Researcher: The target is a DUF4440 domain-containing protein from Gammaproteobacteria: MKISSNLSLMRKEWCNAFYTLNIEQLDYLEADWFFSTNGIKFMYKKNQLHKLSVLRGQDASAFSQHKRTESNVEVRELGNLAAVSGVAFIVTPQGSKQINFVESWIKINDSWKLQFQSFEGEG

The starting antibody Fv, numbered sequentially along each chain, is: VH: QVQLVQSGAEVKKPGASVKVSCKAFGYKFTSRNIHWVRQAPGQGLEWVGWISTDKPETNYAQKFQGRVTMTRDTSISTAYMELSRLRSDDTAVYYCARLALLDMFHIGLGYWGQGTMVTVSS VL: DIQMTQSPSSVSASVGDRVTIACRASQSIDDLLNWYQQRPGKAPQLLIYAADYLASGVPSRFSGSGSGTDFTLTINSLQPEDFATYYCQQPREKTQTFGGGTKLEIK

Folding the sequences together gives this model.
């Protein structure tokens, strides 16, 4: 209950950090072994943060017109582990995308860290 | 749809200046940088620089420092590139191109204007 | 600045052939390499990004590979519309650079 509320806050903080290109906050919220994948390519933490840093240098406002909402969010929490799944809707000035996602979180020293994300767009 | 429409061809004498315009359609103009790339006849692509359409920030290739000025007018969704002290080797097609976010991590020049021929001859 | 070197500068080939074009960066750019196609009289078009992702609408006969400093663009079973000039480009740094281009001509 209260752990689910705390996890919800950390998920929101991660999204805010991502869409504002807050590299330092992302580094804090992600586990050292973090990765994301679309099933074909893998993006490990060091490479993710590097690419977002390059993006920030080229266009600091890259995500300023992106808006994320979620539906069908399901949380499975057991002890220090949590899995979250759902559908994200990303709205931009050029249109919208629907993305199915699964993410894994782990609590380390009373702090939730994102372990990985897996996602695929339906197109 | 995203479209970039450039001003028409220019013929200039050496020592003059040229100002090329690039009007954007189909997206929020201030959401993306505009790049300028030129191509001399029979030659490859040469990056000139970019301008932020949101903030007064520019980045120019070293070769053009001191001769190029990029500006924009957000009220009419238009970017400009001005090149001064023209020489015959500035004869080229000048393209504007919009930076595109291709996924959440990768960028490229996804949308290009039709190009503006600038001819510098005596 | 990062120098981008393409080879060959031109290649002659027939419809149906397989062609490979090389691009080399003067220092590592990870997988941050774009390829553009430019048909005669037209503006360039983005073809491949991040070394091996096809841009929207690009046929599957195009593929890219490489990371670090050495990259290739491969076109399987050339079609008439593929005769064009191809450019690599690094977007890794604020100062961007293009390769010199490879012109693909019909034999």

Modeller: All structures and binding effects here are computed predictions, not measurements.

Researcher: VH R32 hydrogen-bonds to target A62's backbone, VH I107 rests against target Q58, and VL R92 grazes target H50, V54 and Q58. True or false: VH R32L+I107L with VL R92L would boost affinity.

Modeller: False; predicted affinity goes down, so the start remains the incumbent. No reliable bound structure emerges to explain why.

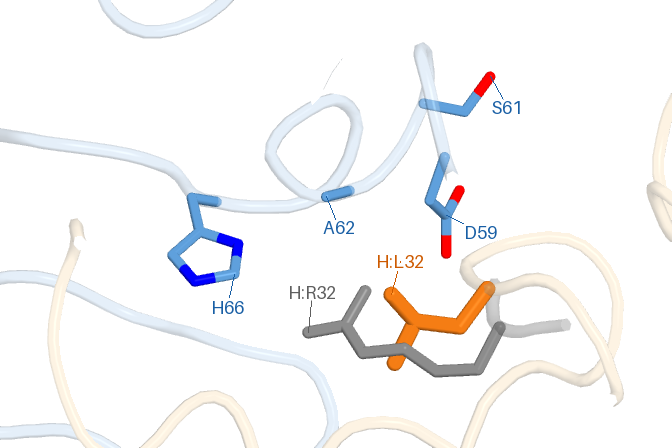
VH R32L, old side chain gray and new orange, with target D59, S61, A62 and H66 in blue. The close-ups each come from a single predicted structure, whose polar contacts are dashed; the description keeps to bonds found in a majority of the models.

Researcher: VH I107 meets target Q58, and VL D52 salt-bridges target K41. What happens to binding with VH I107T and VL D52E?

Modeller: It's predicted to be roughly unchanged, so neither is kept. Threonine hydrogen-bonds to target Q58, and VH K28 to target Q65, but the glutamate loses the bridge. Gains and loss may cancel.

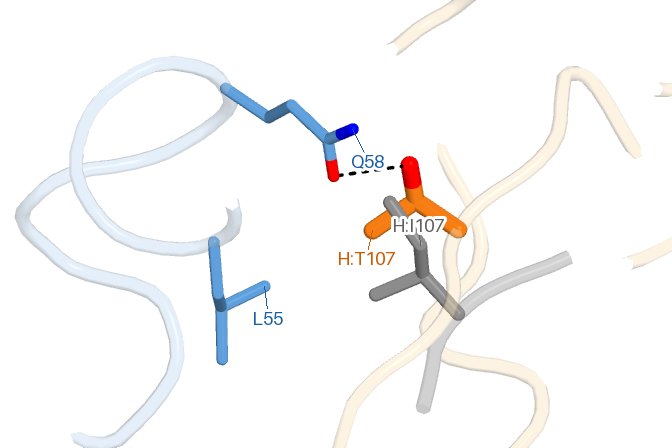
VH I107T with target L55 and Q58.

Researcher: VH R98 brushes target Q94, and VH I107 contacts target Q58. Does VH R98L+I107S strengthen, weaken or preserve binding?

Modeller: Weakens, by this estimate, and the incumbent stays. The complex is too uncertain to blame either substitution.

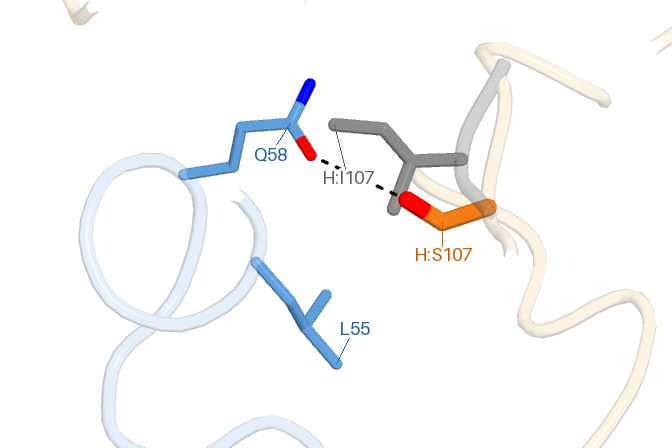
VH I107S with target L55 and Q58.

Researcher: VL D31 salt-bridges target K51, and VL Q96 hydrogen-bonds to target Q58. Is VL D31Y+Q96Y harmful or helpful?

Modeller: Very harmful, the prediction says, so both are dropped. There is no trustworthy pose, but bulky rings may fit poorly at one or both polar sites.

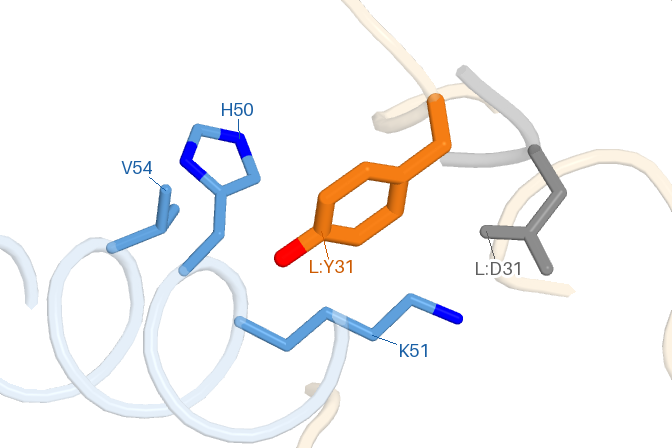
VL D31Y with target H50, K51 and V54.

Researcher: VH F105 nestles among target F18, M43, Q48, K51 and L52, while VL R92 skims the surface. True or false: VH F105Y with VL R92Y would boost affinity.

Modeller: True, predicted affinity goes up, giving a new incumbent. VH Y105 keeps those neighbours and hydrogen-bonds to target Q48. VL Y92 lies against target H50, which loses its bond to VL D30, and VH W50 reaches target Q58. The added hydroxyl and aromatic packing could both contribute.

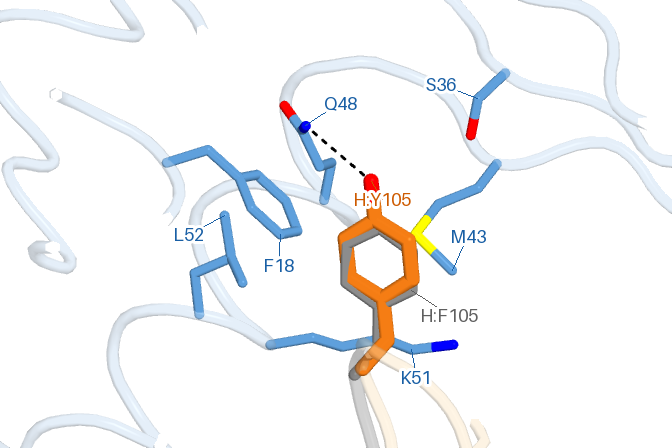
VH F105Y with target F18, S36, M43, Q48, K51 and L52.

Researcher: VH K28 grazes target Q65, while VL L32 and K94 touch target K51 and G57 respectively. What happens with VH K28I and VL L32D+K94I?

Modeller: Predicted binding improves, and all three carry forward. VL D32 salt-bridges target K51, VL I94 meets target V54, and VH I28 stays peripheral. VH H106 and I107 lose contacts, but pairing the lysine with an acid plausibly helps outweigh that.

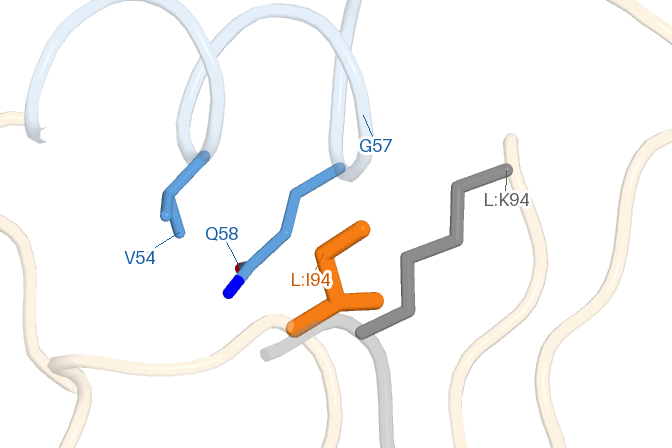
VL K94I with target V54, G57 and Q58.

Researcher: VH I28 hardly reaches target Q65, and VH W50 covers target G57 and Q58. What is your best estimate for VH I28N+W50L?

Modeller: It preserves binding, by this estimate; the incumbent stands. Asparagine settles against target Q65, while leucine retains only target Q58, perhaps an even trade.

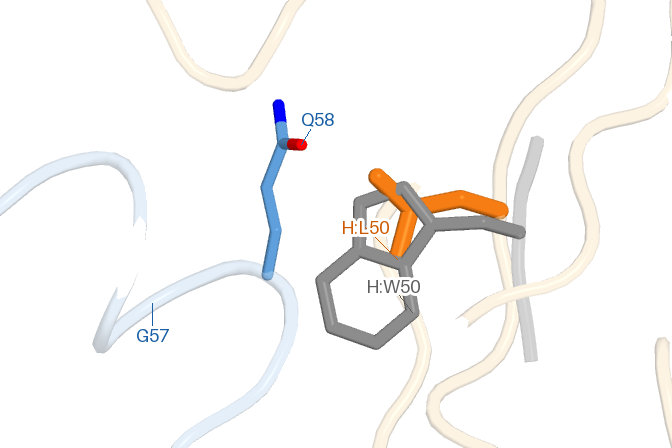
VH W50L with target G57 and Q58.

Researcher: VH S31 brushes target D59, and VL D31 pairs with target K51. Is VH S31P with VL D31S harmful or helpful?

Modeller: Neither, as modelled, and they aren't kept. Proline contacts target S61 and S64, while serine gives up the salt bridge. Neighbouring VL D32 may cushion that loss.

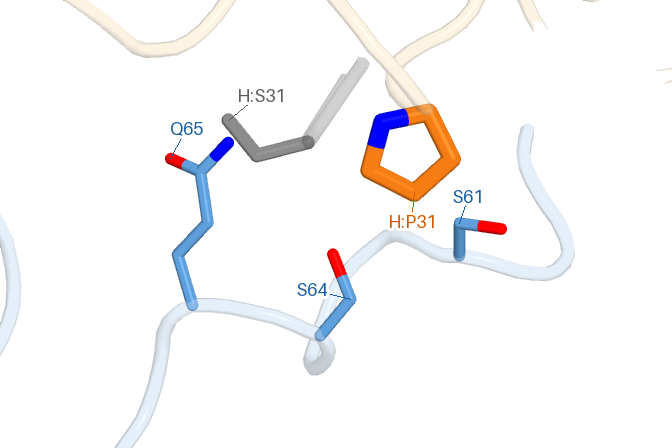
VH S31P, with the old binder laid onto the new pose, beside target S61, S64 and Q65.

Researcher: VL Y53 leans on target K41, and VL P91 grazes target V54. True or false: VL Y53E+P91M would boost affinity.

Modeller: True, computed affinity rises, and this becomes the incumbent. Glutamate salt-bridges target K41, and methionine reaches target Q58. VH N33 and W50 add hydrogen bonds to target D59 and G57 respectively. Charge pairing and a closer fit may both help.

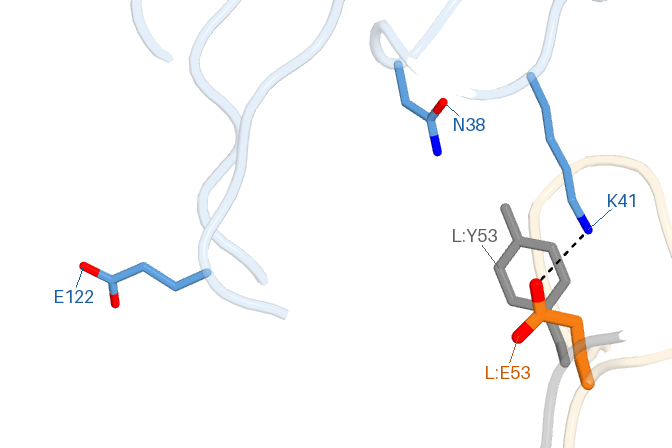
VL Y53E with target N38, K41 and E122.

Researcher: VH R32 now salt-bridges target D59, and VH H35 hydrogen-bonds to target Q58's backbone. What happens if we go with VH R32N+H35T?

Modeller: Nothing really; predicted binding is about level, so the incumbent remains. Both positions disengage, and the bonds just gained by VH N33 and W50 disappear. Only VL D30 gains a contact, with target N47, which doesn't explain such tolerance.

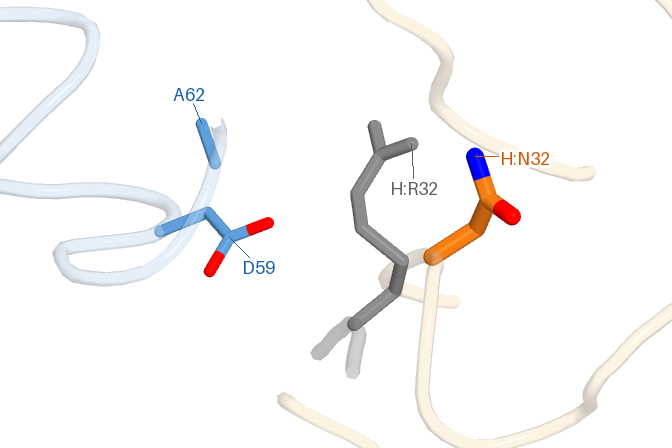
VH R32N with target D59 and A62.

Researcher: VH M104 touches target F18, Y19, F63 and H66, VH I107 touches target L55 and Q58, and VL Q96 bonds to that glutamine. Would VH M104P+I107P with VL Q96T strengthen, weaken or preserve binding?

Modeller: Weaken, by this estimate; none is kept. VH P104 retains only target F18 and F63, VH P107 only target L55, and threonine disengages. Despite new bonds elsewhere, the shorter side chains cover less surface, and two prolines may strain CDR-H3.

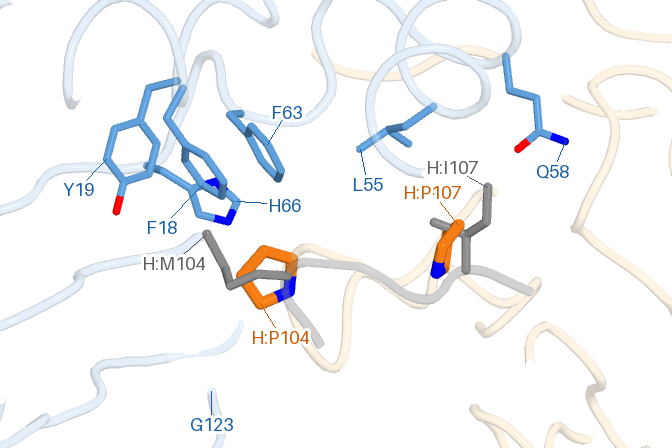
VH M104P+I107P with target F18, Y19, L55, Q58, F63, H66 and G123.

Researcher: VH R32 pairs with target D59, and VH L101 sits against target A62 and F63. Is VH R32G+L101H harmful or helpful?

Modeller: Neither, in the prediction, so the incumbent holds. Glycine's backbone bonds to target D59, and histidine keeps only target A62. Rearranged hydrogen bonds from VH S31 and N33 may offset the losses.

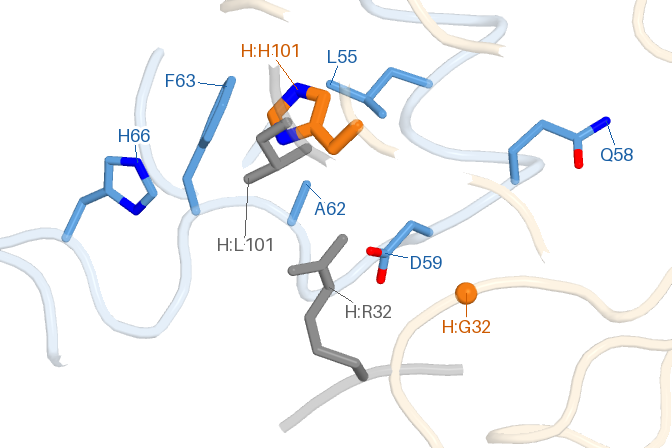
VH R32G+L101H with target L55, Q58, D59, A62, F63 and H66.

Researcher: VH Y105 bonds to target Q48, VL D32 bridges target K51, and VL Y92 engages target H50. True or false: VH Y105F with VL D32L+Y92R would boost affinity.

Modeller: False; predicted affinity falls sharply, and these reversions are discarded. Phenylalanine loses the bond and its contact with target F18. Leucine trades the bridge for target V54, while arginine still engages target H50. VL D30 also loses a bridge to target K51. The lost polar pairings probably matter, though this trial cannot apportion blame.

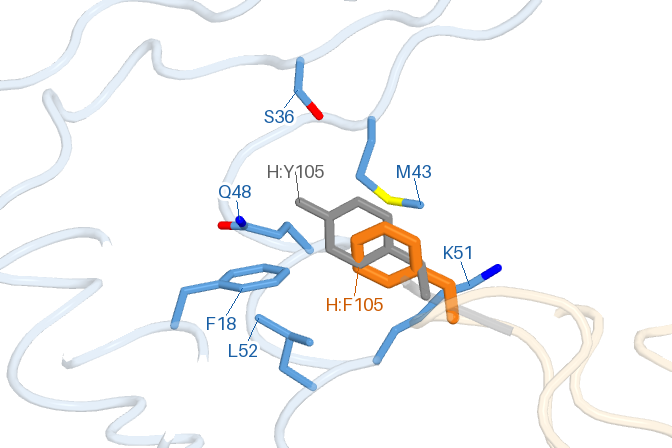
VH Y105F with target F18, S36, M43, Q48, K51 and L52.

Researcher: Neither VH P56 nor VH L109 touches the target consistently. What happens with VH P56G+L109F?

Modeller: Modelled binding improves, making this the incumbent. Neither new residue makes a lasting contact. VH R32 settles against target D59 and A62, and VH M104 exchanges target Y19 and F63 for F119. The effect may be indirect, through loop shape.

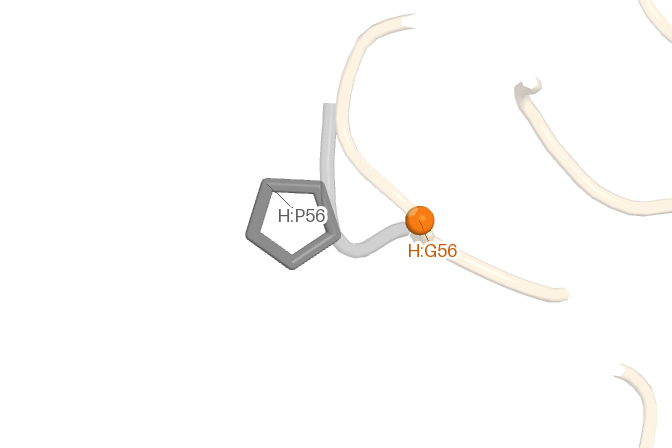
VH P56G, with no target residue near enough to draw.

Researcher: VH I28 skims target Q65, VH N33 hydrogen-bonds to target Q58 and D59, and VL Y92 rests on target H50. What is your best estimate for VH I28W+N33S with VL Y92F?

Modeller: It weakens binding, by this estimate; the incumbent stays. Tryptophan reaches target Q65, and phenylalanine keeps tyrosine's contacts. Serine loses both hydrogen bonds, and VH R32 loses its bridge to target D59, so a loosened CDR-H1 seems the likeliest cause.

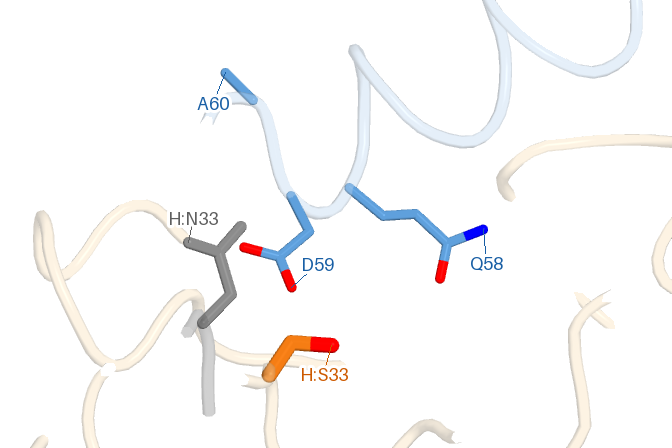
VH N33S with target Q58, D59 and A60.

Researcher: Which design is best overall?

Modeller: The one carrying VH K28I+P56G+F105Y+L109F and VL L32D+Y53E+P91M+R92Y+K94I, predicted to be far better than the start, with a confidently modelled interface: VH: QVQLVQSGAEVKKPGASVKVSCKAFGYIFTSRNIHWVRQAPGQGLEWVGWISTDKGETNYAQKFQGRVTMTRDTSISTAYMELSRLRSDDTAVYYCARLALLDMYHIGFGYWGQGTMVTVSS VL: DIQMTQSPSSVSASVGDRVTIACRASQSIDDDLNWYQQRPGKAPQLLIYAADELASGVPSRFSGSGSGTDFTLTINSLQPEDFATYYCQQMYEITQTFGGGTKLEIK

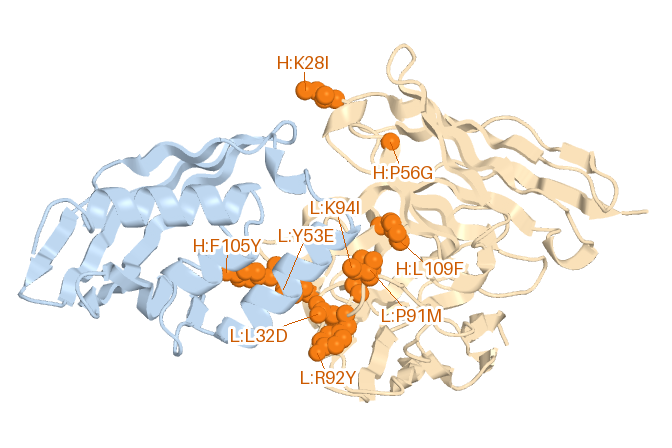
The final complex, target pale blue and binder pale orange, with side chains that differ from the start as orange spheres.

Researcher: What does this target want from a binder?

Modeller: The predictions favor acids facing its lysines: VL D31 and D32 at target K51, and VL D52 and E53 at target K41. They favor tyrosine at VH 105, lying among target F18, M43 and L52 while bonding to Q48, and an aromatic ring at VL 92 against target H50. Hydrophobic VH L101, M104 and I107 cover nearby nonpolar surface, while VH N33 and VL Q96 supply hydrogen bonds around target Q58. VH G56 and F109 may help indirectly.

Substitutions come in groups, so individual credit is inferred, and VH 32, 35, 50 and 101 tolerate some replacements. The predictions disfavor combinations that put prolines in CDR-H3, shorten VH N33, place tyrosines at VL 31 and 96, or strip the VH 105 hydroxyl along with the VL 32 charge.